Tuning a nanobody against a nuclear transport factor 2 family protein

The surface this nanobody covers is mostly strands and loops, running out along the C-terminal tail of its target, a nuclear transport factor 2 family protein from Bacteroidota.

Target: MRTTKEVWEHHCIAFANANIDDVMFDFADDAIYVTTNKVIKGKENIYKQYDNHFKSLEVGSTSKIVSETIEGEIVFFEWTADTPSIYIADGVDTFVIRDGFIVAQTVRGTVISKVK

Starting binder: QVQLVESGGGLVQAGGSLRLSCAASGRSISDFLMAWFRQAPGKEREFVAAVTSGDKIYYADSVKGRFTISRDNAKNTVFLQMNSLKPEDTAVYYCAAEEEVDVSDPGERENYWGQGTQVTVSS

Computed backbone of the complex, before any changes:
């Protein structure tokens, strides 16, 4: 059974490779994805979120994890993104990792649009 | 509808200062993320600074410590104080008013842009 840190490290590699099947391997079947205005329940629905993200990546996009904290079941991390069309300075996520899988993810970040 | 008009651009020697203004009409700037962007000839438009409706402030690394964004909701105006100007700061500077949108749920959004003001920094 994978530890919290092992799941986090695998997930970072899978996400960096834009490997949707490998990213989704880390999620529990009944995981939830929580954002400011909605809760997405279940691995199949979370798949759609990640699928949309990877399909929308622009050439020349960069992102960077600027801090991470791992404590017990929790991974808290902050990130930035800089793409041709948007800038995000204040990205923040939390993962809850239990029994070798992500059972919950939260996401927040303010989008600054570079285009009309 | 929101109308944005930038002013305060001009020619300045390296090391000098300028203060840009962006006057808004139509709606209150207090409802928006207010941002400055710049574009030099042959380059992509780049982020300079932003202030959210909640007064959180962001700067591009290239201007941090030299530029200060502020807003005056009573005057419906946002400012960019530019100090220690360098030739690489030469650009057209644009003001934008943006509806705040979260990364995980971008939705529809309103964006408004000014016409731009030229800043030229000579060596």
């Amino acid at each position: 059974m994978r530890t919290t840190k092992e799941v986090w490290e695998h997930h970072c590699i899978a996400f960096a490779n834009a490997n949707i099947d490998d990213v989704m391997f880390d999620f529990a079947d009944d995981a939830i994805y929580v954002t400011t205005n909605k809760v997405i329940k279940g691995k199949e629905n979370i798949y759609k979120q990640y699928d949309n993200h990877f399909k929308s990546l622009e050439v020349g996009s960069t992102s960077k994890i600027v801090s991470e904290t791992i404590e017990g079941e929790i991974v808290f991390f902050e990130w930035t993104a800089d793409t041709p069309s948007i800038y995000i300075a204040d990205g923040v996520d939390t993962f809850v990792i239990r029994d070798g899988f992500i059972v919950a993810q939260t996401v927040r970040g303010t989008v600054i649009s570079k285009v009309k | 509808q929101v109308q944005l008009v930038e002013s305060g651009g001009g020619l300045v020697q390296a090391g000098g200062s300028l203060r840009l203004s962006c006057a808004a009409s139509g709606r209150s700037i207090s409802d928006f993320l207010m941002a400055w962007f710049r574009q030099a000839p042959g380059k992509e438009r780049e982020f300079v600074a932003a202030v959210t409706s909640g007064d959180k402030i962001y700067y591009a690394d290239s201007v941090k410590g030299r530029f200060t964004i502020s807003r005056d909701n009573a005057k419906n105006t946002v400012f960019l104080q530019m100090n220690s100007l360098k030739p690489e700061d030469t650009a057209v500077y644009y003001c934008a008013a943006e509806e705040e949108v979260d990364v995980s749920d971008p939705g529809e959004r309103e964006n408004y842009w000014g016409q731009g003001t030229q800043v030229t920094v000579s060596s």

All structures and binding outcomes here are computed, and none has been measured. Numbering is sequential along each chain, not an antibody scheme. Every mutation is in the binder, and each mutant is built from and compared with the template, the best design so far.

The first mutant has V103->P and S104->N in CDR3. V103 sits against target W79, I88 and G109, pairing backbones with G109, while S104 touches target T35. The binder is now predicted to bind far less readily, and no reliable pose emerges. Proline lacks a backbone NH and may disrupt the pairing, though either mutation could be responsible.

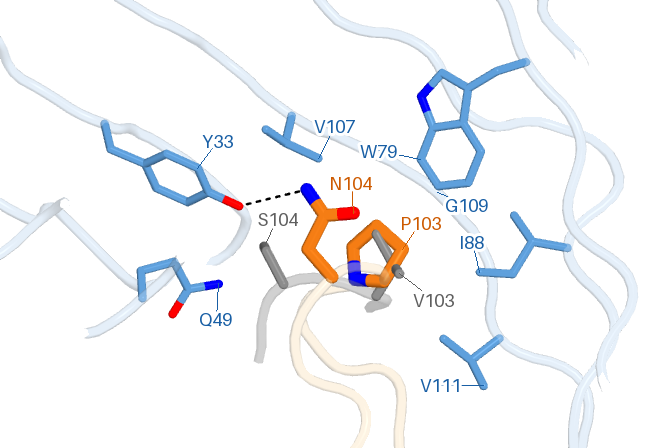
V103->P and S104->N near target W79 and G109, with old side chains gray, new ones orange and target residues blue. Only one of the repeated predictions is pictured each time, with dashes for its possible hydrogen bonds; the discussion ignores those that don't recur across predictions.

E98->I and R109->T also alter CDR3. E98 hydrogen-bonds to the backbone of target S113, and R109 only grazes the target. Carrying these, the binder is expected to attach less firmly. Both new residues hardly reach target S113, and isoleucine's inability to make that bond probably contributes.

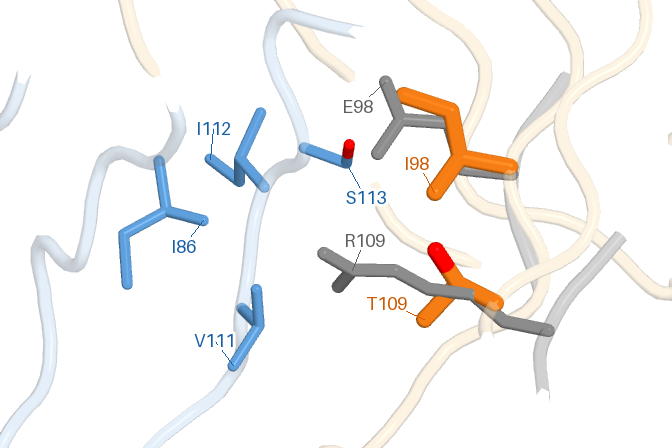
E98->I and R109->T near target V111 and S113.

In CDR2, K56->R replaces a lysine with no steady contact, and Y58->F a tyrosine that touches target A89 and hydrogen-bonds to target D90. The prediction classes this mutant as affinity-enhancing, and it becomes the template. R56 forms a salt bridge with target D90 and a hydrogen bond to target T110, and F58 rests against both. These gains plausibly outweigh repulsion from nearby target R108. CDR3 also resettles, with V103 reaching target V107 and R108.

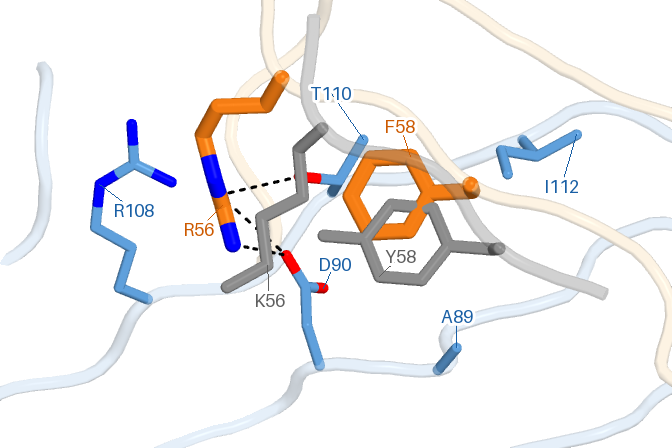
K56->R and Y58->F near target D90, R108 and T110.

V103->F and S104->H enlarge two CDR3 residues. In this template V103 nestles among target W79, V107 and V111, while S104 touches target Y33 and hydrogen-bonds to target K38 and Q49. The pair is likely a large setback. F103 adds target I88 and H104 bonds to target Y33, but R56 and F58 lose target T110. The bulk may shift the binder at CDR2's expense.

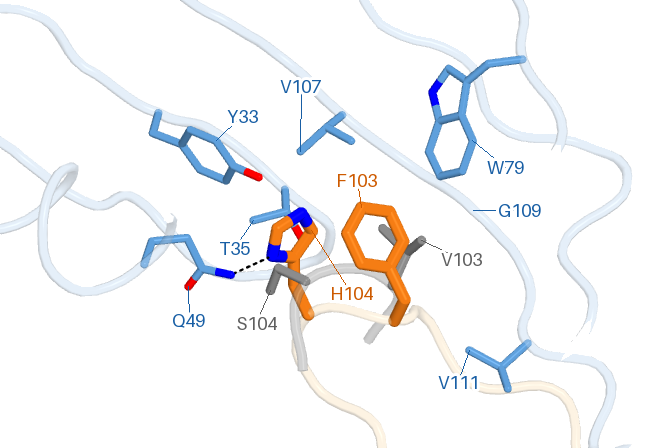
V103->F and S104->H near target Y33, Q49 and W79.

L33->I in CDR1 comes with V101->N in CDR3, where the old residues lean on target I112 and V111 respectively. The modelled binder now binds less readily. I33 moves to target T110, and N101 pairs backbones with target V111 but loses the packing, suggesting that nonpolar contact with the tail matters.

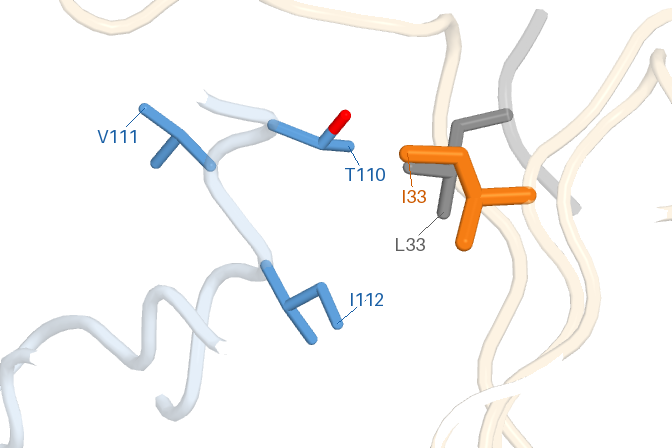
L33->I near target T110, V111 and I112.

L33->M and E98->S change the residues holding target I112 and S113. With them, the binder is expected to attach far less firmly. M33 spreads over target D90, T110 and I112, and S98 bonds to the backbone of target V111 instead. Framework F47 loses target I112 and CDR2 loses target T110, so the binder seems to sit differently.

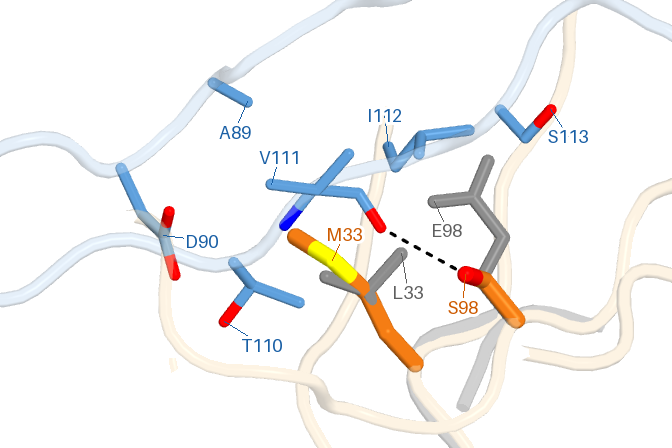
L33->M and E98->S near target I112 and S113, with the old binder laid onto the new pose.

F58->R removes the ring lying on target D90 and T110, and S104->R the serine bonded to target K38 and Q49. The computed verdict is strongly affinity-reducing, with no dependable pose to inspect. A long cation near target K38 could be unfavorable, as could losing the ring.

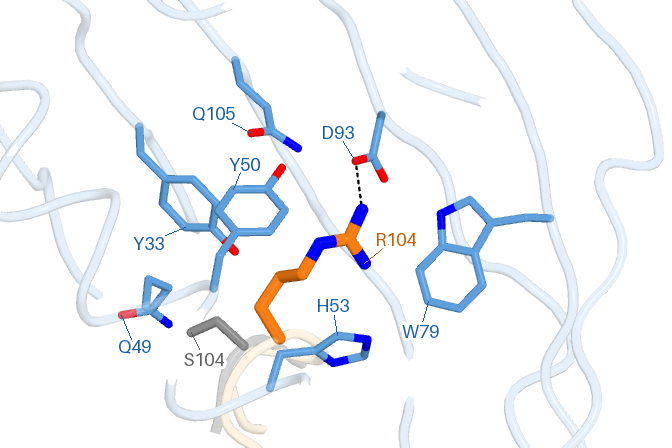
S104->R near target Y33, Q49 and W79.

D105->Q and P106->I replace CDR3 residues that respectively brush target K38 and press on target I86 and V111. This is likely a setback. Those contacts persist, but D102 loses its bond to the backbone of target N37 and S104 leaves target Y33. Proline's rigidity may help position its neighbors.

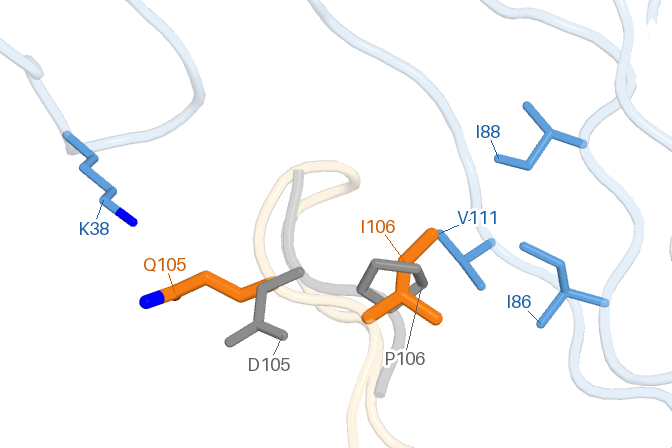
D105->Q and P106->I near target K38, I86 and V111.

V101->M and S104->Q lengthen the residue on target V111 and the one beside target Y33, K38 and Q49. The binder is predicted to bind less readily. M101 keeps target V111 and Q104 bonds to target Q49, but the bond to target K38 goes and V103 slips off target V107. Longer side chains may unsettle the loop.

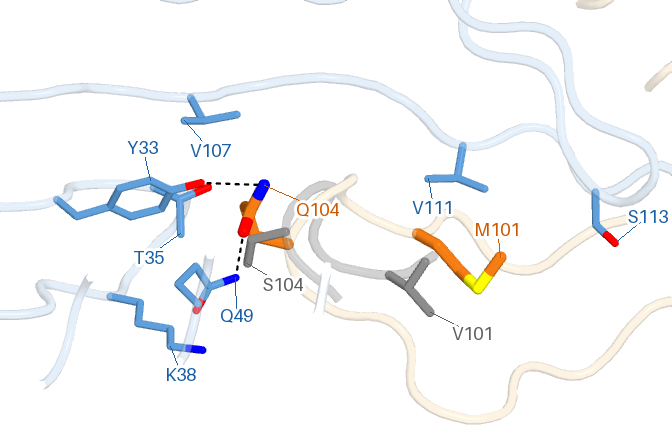
V101->M and S104->Q near target K38, Q49 and V111.

D102->M replaces an aspartate bonded to target T35 and N37, and P106->W the proline on target I86 and V111. Attachment is expected to be far less firm. M102 merely touches target R108, while W106 reaches target N52, H53 and S56. That added surface apparently cannot repay the lost hydrogen bonds and the altered seating of V103.

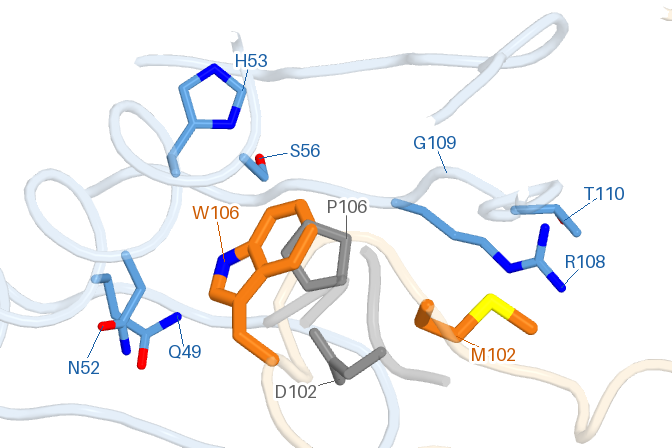
D102->M and P106->W near target H53, S56 and R108.

V101->Y and D105->G alter the valine against target V111 and the aspartate skimming target K38. The mutant is computed to be strongly affinity-reducing. Y101 pairs backbones with target V111, but neither it nor V103 packs there now. G105 has no steady contact, and S104 loses target K38. A bulky ring and a looser backbone could both contribute.

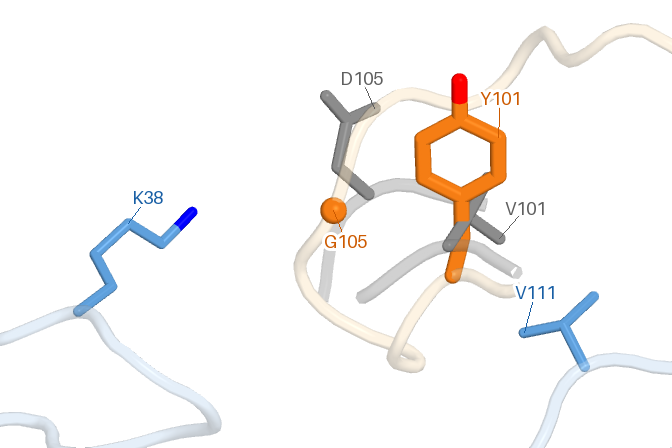
V101->Y and D105->G near target K38 and V111.

F58->S takes the ring off target D90 and T110, while N111->Y replaces a CDR3 asparagine bonded to the backbone of target V115. Together they are likely a setback. S58 scarcely meets target D90, Y111 touches target V115 without bonding, and R56 loses target T110. Both sites appear to give up useful contacts.

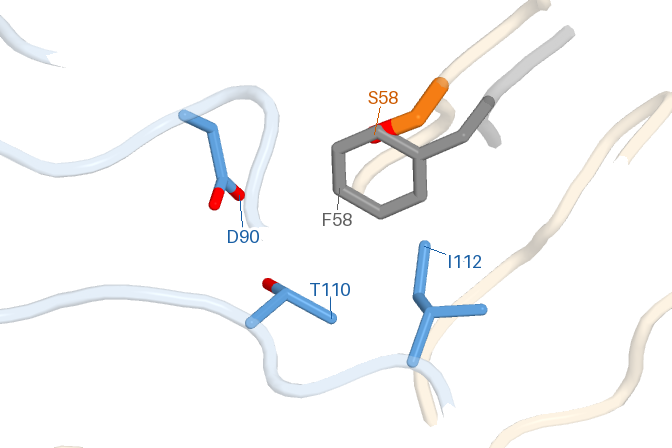
F58->S near target D90, T110 and I112.

G107->Y adds a ring where CDR3 has no steady contact, and N111->D changes the asparagine meeting target V115 and K116. The binder is now predicted to bind more readily, making this the new template. Y107 lies against target S56, S85 and I86, and D111 bonds to target S113. Covering fresh surface without disturbing other contacts is a plausible reason, though neither mutation is tested alone.

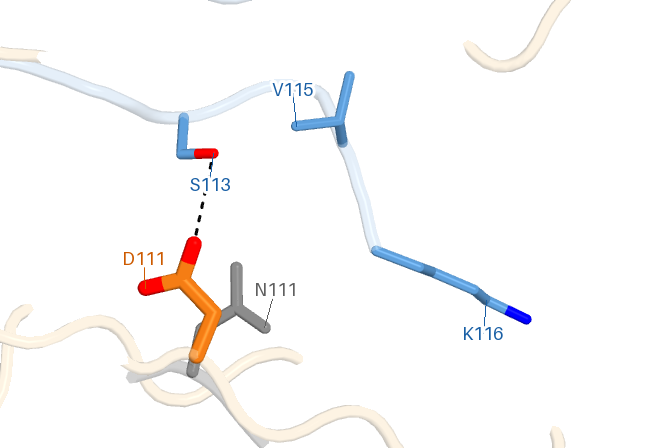
N111->D near target S113, V115 and K116.

T52->S trims a CDR2 residue that grazes target T110, and S104->E replaces the serine bonded to target K38 and Q49. Carrying both, the binder is expected to hold less firmly. S52 changes little, E104 bonds to target Y33 and Q49, and D105 gains a salt bridge with target K38. However, R56 loses target T110 and D102 stops packing against target T35, hinting again that bulk at position 104 costs contacts elsewhere.

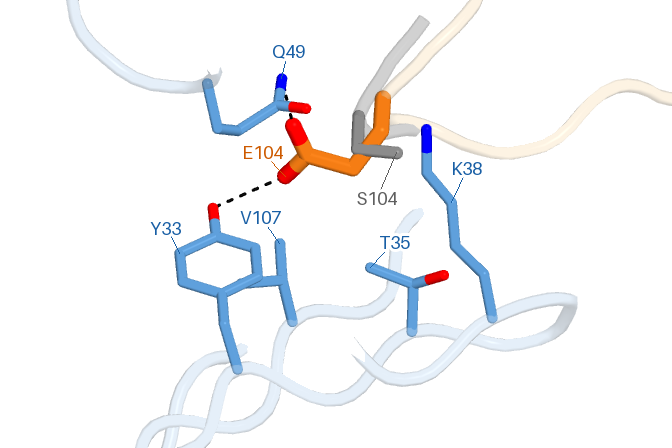
S104->E near target Y33, K38 and Q49.

R56->P removes the arginine linked to target D90 and T110, and S104->N the serine linked to target K38 and Q49. The predicted class is strongly affinity-reducing, and no trustworthy pose results. Proline cannot form the salt bridge, but S104->N also appears in the first mutant and may share the blame.

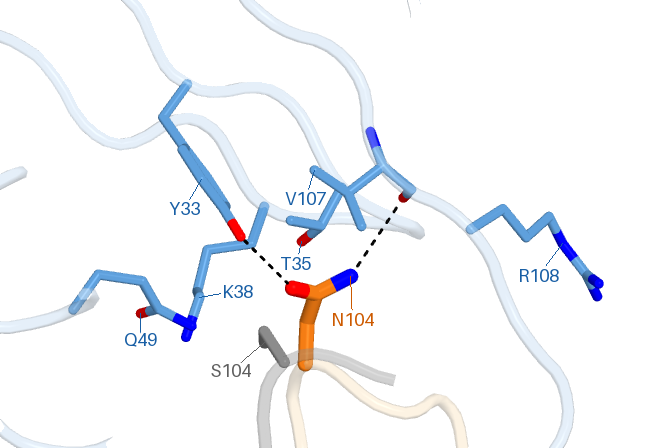
S104->N near target Y33, K38 and Q49.

E98->N and D111->N neutralize two acids that both hydrogen-bond to target S113, the latter restoring the starting residue. This is likely an improvement, and it is carried forward. Both asparagines keep those bonds, N111 adds one to the backbone of target V115, and D102 gains one to target N37. Amides both donate and accept hydrogen bonds, which may suit the tail's exposed backbone.

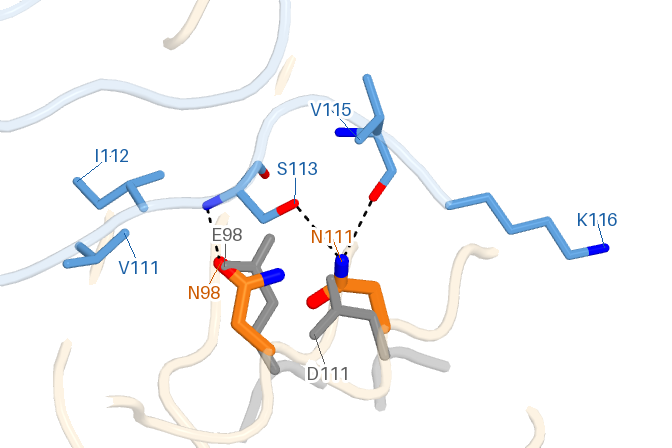
E98->N and D111->N near target S113 and V115.

That mutant is the best overall and is predicted to bind far better than the start. Its net mutations are K56->R, Y58->F, E98->N and G107->Y.

Final binder: QVQLVESGGGLVQAGGSLRLSCAASGRSISDFLMAWFRQAPGKEREFVAAVTSGDRIFYADSVKGRFTISRDNAKNTVFLQMNSLKPEDTAVYYCAANEEVDVSDPYERENYWGQGTQVTVSS

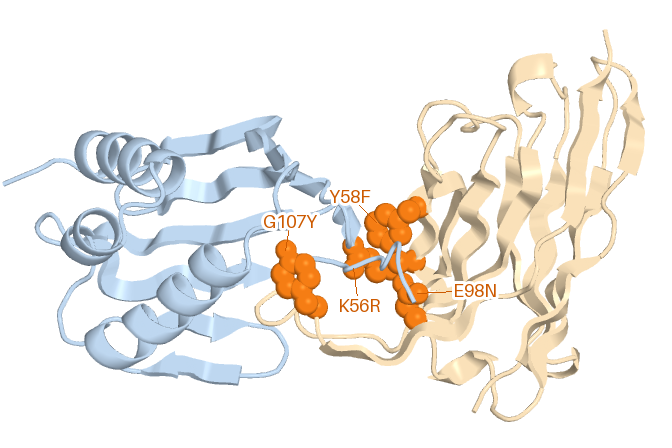
The final complex, with the target pale blue, the binder pale orange and side chains that differ from the start as orange spheres.

The predictions favor a binder that holds the target's tail with both nonpolar and polar groups. Binder L33, F37, F47 and A50 surround target I112, W113 lies along target K114 to K116, and asparagines at 98 and 111 bond to the tail's backbone. In CDR2 they favor arginine at 56 and an aromatic ring at 58, facing target D90 and T110. In CDR3 they favor compact valines at 101 and 103, a hydrogen-bonding aspartate at 102, a small serine at 104, proline at 106 and tyrosine at 107.

Because the mutations come in pairs, these individual preferences are inferences. Still, the predictions argue against enlarging positions 101 to 104, replacing P106, removing the ring at 58, or putting proline at 56 or 103. They also caution against judging a mutation by its new contacts alone, since several mutants gain some locally while losing others across the interface.